The binder covers a helix on its target, together with the loop that follows it and a spot near the start of the chain. This surface mixes nonpolar side chains with charges of both signs. The target is an HTH merR-type domain-containing protein from Bradyrhizobium, possibly just one domain of it, and the binder is a 92-residue minibinder that meets it with two helices.

Target sequence: MSIYEHFLTHSDLLKLLPGLKAQTLRNWSRDGFVDVEERFPGVGADRKYSALGVIKLAAMHQLVELGVAVSVAREMTCELGPKVVTAWHLSRVSSHHERVLVWKEEDGTYTLSTRPPVGLERQNLPPAYIVLEIGLLTIEMRERMERLHLEEDAA

Starting binder: SEFSLDVDFDKISTDDLKKILKRLFEIVDDLEEEILRLKKKLKRERRRGERRRARRRRRLIDFLIRVARFLFEIVERIMTVLMRRKRERARQ

Predicted complex (target, then binder):
């Protein structure tokens, strides 16, 4: 399964993220918070999603469930793509699970880092930050996608 | 760090970055397949009680995983540059 190929339907996405209400997904799509490709422009029924886009959305949804404002959760996760790609591939061969640390900079933007705080490097971290277990999230979402595909093939 | 690459990707054209990225994904795909193949051999060696061979196999697997992780650090740097350039074009 390619992380980039847009093969997941709107219905698939709701099955993959069962705590996400359909109206919330429509609202986030309208606001541009969901990575989507339309095969026939102007026909919303043909929207397709990639595994990459769904995993980013899953991360955003988890932050919102924890009480993070929607626009802030989007800002924290919109640049997550490269980290998700790494987690997708390395989770197949490594037992080490990728983590992403997220904190707010003085200019109001968010920084994403995969470096663990060790030794003197701890002195450079802000007093508060969020840890996204992107490796574990990616593994769970891939397993859900694989189960979904097996169910569809058996039908 | 065991590996390093001192290249300024901001100075490389978008077309060349895309070519490099495509080649990197090919290399990582081959590496992943090899790691999985070696893991199958390791499982067999552990079942047979071949402790010395299994330890050597595990060390090789761990090294190849570190190589893969380094290659993905490069992939991430390139993707970040490409995403930034795409955003800059959209603002124009």
């Amino acid at each position: 399964m390619s992380i980039y190929e847009h093969f997941l339907t709107h219905s698939d996405l709701l099955k993959l993220l069962p705590g996400l209400k359909a109206q919330t997904l429509r609202n986030w799509s309208r606001d541009g918070f969901v990575d989507v490709e339309e095969r026939f422009p102007g026909v919303g029924a043909d929207r397709k999603y990639s595994a990459l886009g769904v995993i980013k959305l899953a991360a955003m949804h988890q932050l919102v469930e924890l009480g993070v404002a929607v626009s802030v959760a989007r800002e924290m996760t919109c640049e997550l793509g490269p980290k998700v790609v790494t987690a997708w591939h390395l989770s197949r061969v490594s037992s080490h699970h990728e983590r992403v640390l997220v904190w707010k900079e003085e200019d109001g933007t968010y920084t994403l880092s995969t470096r663990p705080p060790v030794g003197l490097e701890r002195q450079n971290l802000p007093p508060a930050y969020i840890v996204l277990e992107i490796g574990l999230l990616t593994i769970e979402m891939r397993e859900r996608m694989e189960r979904l595909h097996l169910e569809e093939d058996a039908a | 760090s065991e590996f390093s690459l001192d290249v300024d990707f901001d100075k490389i054209s978008t077309d060349d970055l895309k070519k490099i990225l495509k080649r990197l994904f090919e290399i990582v795909d081959d590496l992943e397949e090899e790691i999985l193949r070696l893991k199958k051999k390791l499982k067999r060696e552990r079942r047979r009680g071949e402790r010395r061979r299994a330890r050597r196999r595990r060390r090789l697997i761990d090294f190849l995983i570190r190589v893969a992780r380094f290659l993905f650090e490069i992939v991430e740097r390139i993707m970040t540059v490409l995403m930034r350039r795409k955003r800059e074009r959209a603002r124009q």

All structures and binding effects here are computed estimates, untested by experiment. Each step makes one substitution in the parent, the best design so far, and is ranked against it.

## Step 1: Thr80→Val

Thr80, on the binder's second helix, only grazes target Pro82. What does Thr80→Val do?

Prediction: The variant ranks about level, so the parent stays. Valine grazes Pro82 too, suggesting that swapping a hydroxyl for a methyl matters little at this distance.

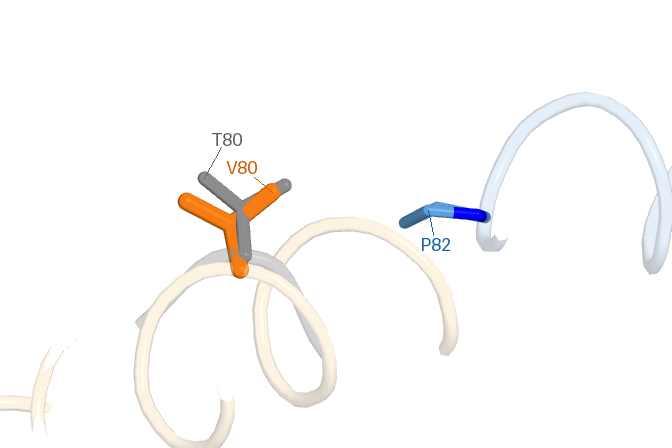
Thr80→Val beside target Pro82, with the old side chain gray, the new one orange and target residues blue. In every panel, a dashed line is a polar contact in that particular model; the discussion ignores those that don't recur across predictions.

## Step 2: Glu76→Gln

Binder Glu76, on the second helix, rests against target Pro82 and Lys83, forms a salt bridge with Lys83 and hydrogen-bonds to Thr86. How does Glu76→Gln fare?

Prediction: It ranks far lower and is dropped. Glutamine still touches Pro82 and hydrogen-bonds to Lys83 and Thr86, but being neutral, it cannot form the salt bridge. The negative charge appears to be what counts.

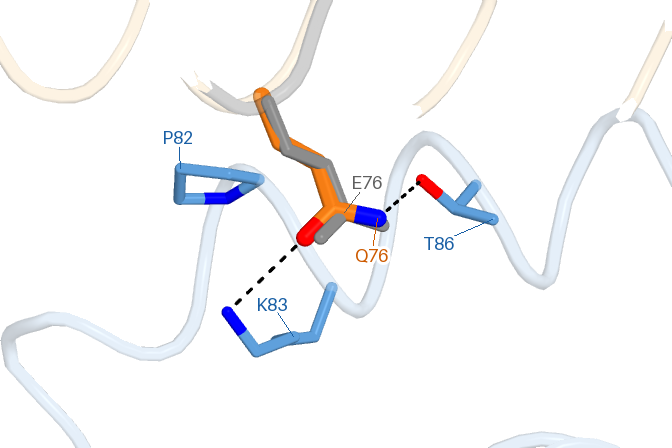
Glu76→Gln with target Pro82, Lys83 and Thr86.

## Step 3: Ile65→Pro

Ile65, in the binder's second helix, lies against target Val93 and Ser94. What follows from Ile65→Pro?

Prediction: The design ranks far lower and is discarded. It cannot be placed reliably on the target. Losing isoleucine's nonpolar bulk is a likely cause, and proline may also distort the helix.

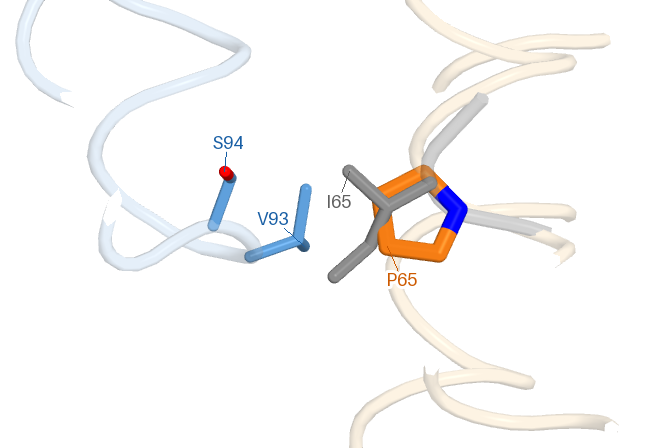
Ile65→Pro near target Val93 and Ser94.

## Step 4: Glu32→Val

Glu32, on the binder's first helix, touches target Arg92 and Val93 and makes a salt bridge with Arg92. Where does Glu32→Val rank?

Prediction: It ranks higher and becomes the parent. Valine touches both target residues, while binder Glu33 takes over the salt bridge and binder Leu36 gains contact with Arg92. A nonpolar side chain probably suits Val93 better, and the neighbor preserves the charge pairing.

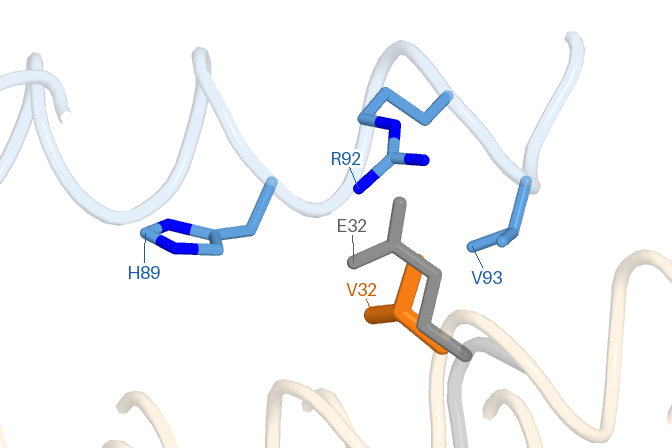
Glu32→Val with target His89, Arg92 and Val93.

## Step 5: Val28→Ile

Binder Val28, in the first helix, has no consistent contact with the target. Does Val28→Ile change anything?

Prediction: Yes, the variant ranks far lower, and valine stays. Isoleucine just brushes target His89, which does not explain so large a drop. Crowding by the extra carbon is one possibility.

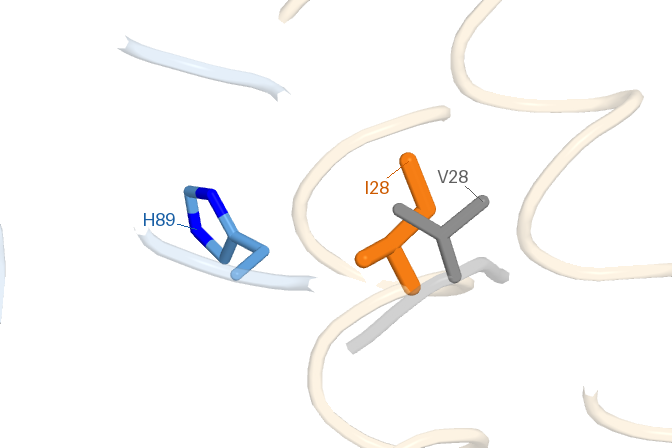
Val28→Ile near target His89.

## Step 6: Ile65→Asn

In the current parent, binder Ile65 sits against target Val93. What is the effect of Ile65→Asn?

Prediction: This substitution ranks far lower and is set aside. No dependable binding arrangement emerges. Both polar asparagine and proline remove the branched hydrocarbon beside Val93, so that nonpolar contact seems important.

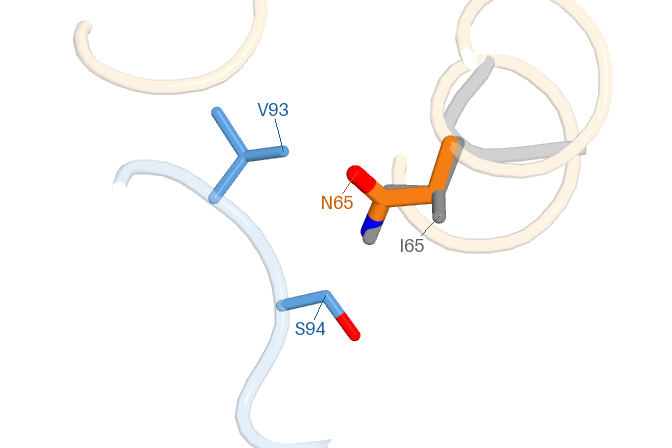
Ile65→Asn near target Val93 and Ser94, with the variant superimposed on the parent's pose.

## Step 7: Arg87→Asn

Arg87, late in the binder's second helix, forms a salt bridge with target Glu79. How does Arg87→Asn compare?

Prediction: The ranking is essentially unchanged, and the parent is kept. Asparagine makes no lasting target contact. The salt bridge may be worth little because it lies at the rim, where water can compete for both charges.

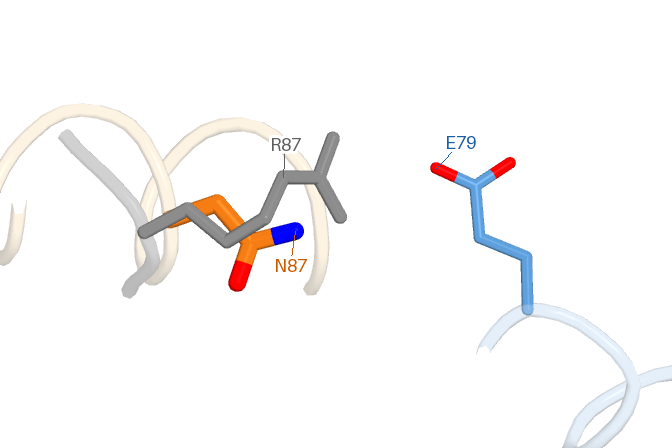
Arg87→Asn near target Glu79.

## Step 8: Arg69→Tyr

Binder Arg69, on the second helix, touches target Leu90 and His96, hydrogen-bonds to Ser94 and forms a salt bridge with Glu98. What happens with Arg69→Tyr?

Prediction: The two designs rank about equally, so arginine remains. Tyrosine gives up the salt bridge but lies against Leu90, Ser94 and His96 and keeps the hydrogen bond. Its ring may compensate, or the charge may contribute little.

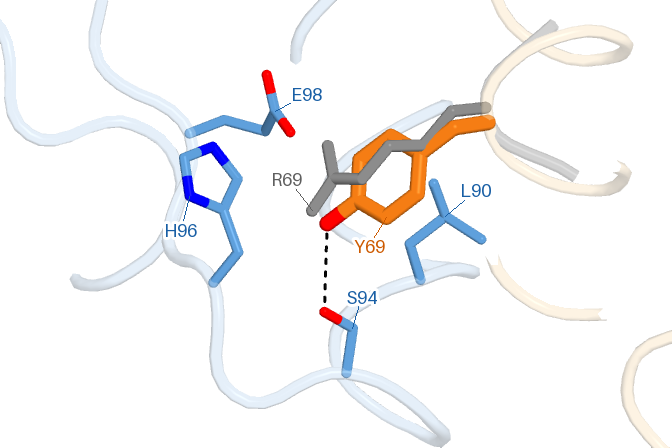
Arg69→Tyr with target Leu90, Ser94, His96 and Glu98.

## Step 9: Leu36→Phe

Leu36, on the binder's first helix, nestles against target Arg92 and Val93. What does Leu36→Phe bring?

Prediction: The variant ranks far below the parent and goes no further. Its position on the target becomes uncertain. Both residues are nonpolar, so the trouble is probably the size and rigid shape of the ring.

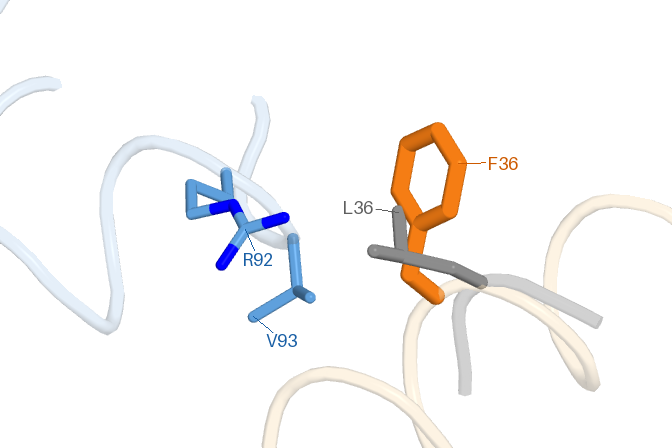
Leu36→Phe near target Arg92 and Val93.

## Step 10: Thr80→Tyr

Binder Thr80 still makes only glancing contact with target Pro82. How does Thr80→Tyr rank?

Prediction: Tyrosine ranks higher and joins Val32 in the new parent. It lies against target Glu79, Pro82 and Lys83 and hydrogen-bonds to the Glu79 backbone. Its longer reach likely engages surface that threonine and valine are too short to cover.

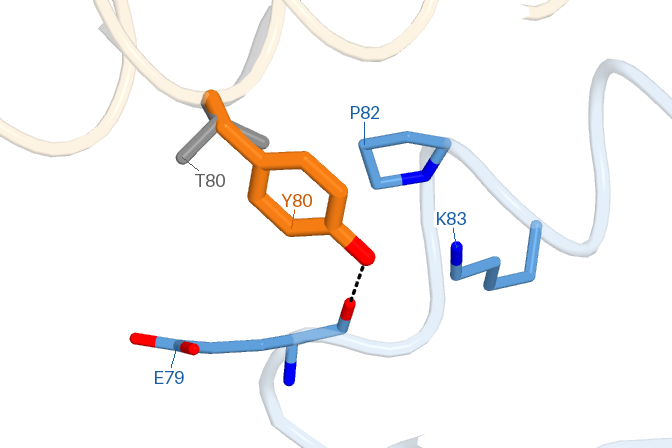
Thr80→Tyr with target Glu79, Pro82 and Lys83.

## Step 11: Lys40→Ala

Lys40, in the binder's first helix, makes no regular contact with the target. What comes of Lys40→Ala?

Prediction: The rank hardly moves, and the substitution is not adopted. Alanine also stays clear of the target, consistent with a position outside the interface.

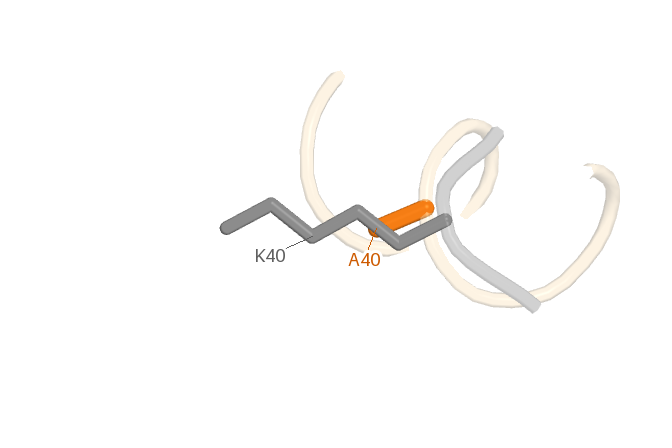
Lys40→Ala, with no target residue near enough to be drawn.

## Step 12: Arg87→Glu

Binder Arg87 still pairs with target Glu79. How does reversing its charge with Arg87→Glu affect the design?

Prediction: It ranks much the same, leaving the parent in place. The new glutamate sits near the like charge of Glu79 without evident penalty, which fits an exposed site where water screens the charges.

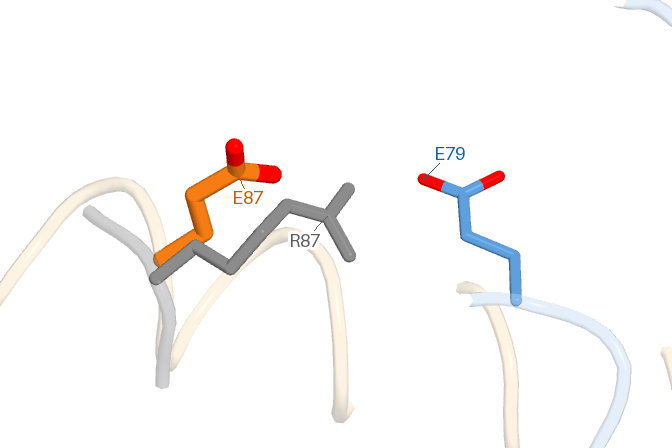
Arg87→Glu beside target Glu79.

## Step 13: Glu76→Lys

Binder Glu76 retains its contact with target Pro82, its salt bridge with Lys83 and its hydrogen bond to Thr86. What is the result of Glu76→Lys?

Prediction: The variant ranks far lower and is rejected. Lysine touches Pro82 and Thr86 but brings positive charge close to Lys83. It forms a salt bridge with target Glu98, while binder Arg69 loses its contacts with Glu98 and Leu90. As with glutamine, losing the charge pairing with Lys83 is the likely common cause.

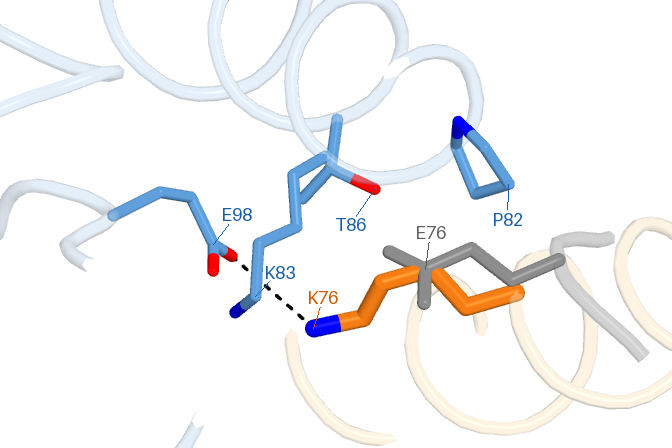
Glu76→Lys with target Pro82, Lys83, Thr86 and Glu98.

## Step 14: Ile35→Arg

Ile35, on the binder's first helix, leans on target Val93. Where does Ile35→Arg leave the design?

Prediction: It ranks far lower, so isoleucine is retained. The binder adopts a different pose, in which the arginine forms a salt bridge with target Glu79. A long, charged side chain probably fits poorly in the nonpolar cluster around Val93.

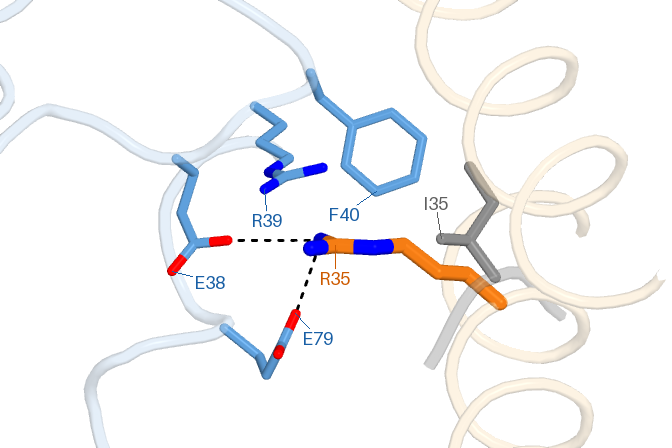
Ile35→Arg with target Glu38, Arg39, Phe40 and Glu79, the parent binder superimposed on the variant's pose.

## Step 15: Arg87→Ile

Binder Arg87 again starts from its salt bridge with target Glu79. What does the nonpolar substitution Arg87→Ile do?

Prediction: The variant ranks alongside the parent and is not carried forward. Isoleucine has no persistent target contact. With polar, acidic and nonpolar replacements all tolerated, this salt bridge appears dispensable.

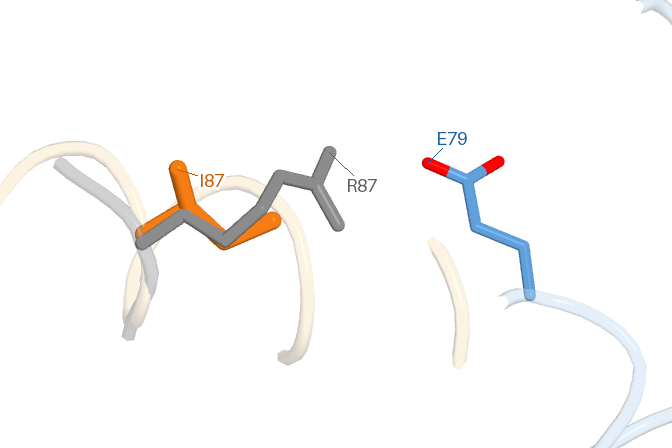
Arg87→Ile near target Glu79.

## The resulting design

The best design carries Glu32→Val and Thr80→Tyr. It ranks far higher than the starting binder, and its interface is predicted with confidence.

Final binder: SEFSLDVDFDKISTDDLKKILKRLFEIVDDLVEEILRLKKKLKRERRRGERRRARRRRRLIDFLIRVARFLFEIVERIMYVLMRRKRERARQ

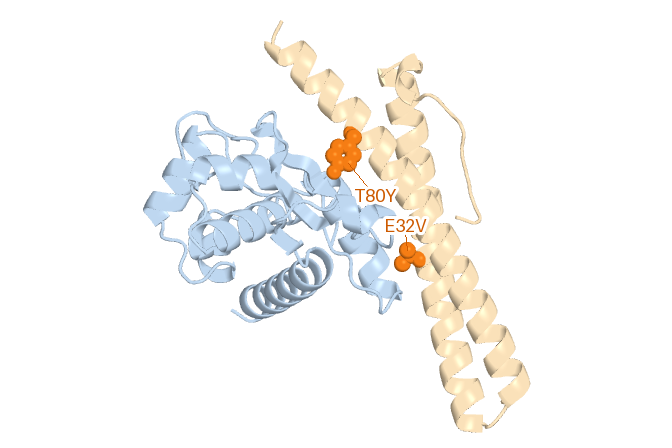
The final complex, with the target pale blue, the binder pale orange and the side chains that differ from the start as orange spheres.

## What this target wants

Around target Val93, the predictions favor aliphatic side chains: binder Val32, Ile35, Leu36 and Ile65, with binder Glu33 pairing with target Arg92. Further along the target helix, they favor a negative charge at binder position 76, facing target Lys83, and a tyrosine at binder position 80 that reaches the backbone of target Glu79.

Binder Phe25, Phe72, Met79 and Met83 supply further packing, and binder Lys39 hydrogen-bonds to the backbone of target Val93, but none of these was varied. Binder position 69 accepts arginine or tyrosine, while positions 40 and 87 tolerate the replacements tried.

In the binder, the predictions argue against extra bulk at 28 or 36, arginine at 35, proline or asparagine at 65, and a neutral or positive residue at 76. Salt bridges need judging individually: the one to target Lys83 appears central to predicted binding, whereas the one to target Glu79 can be lost with little effect.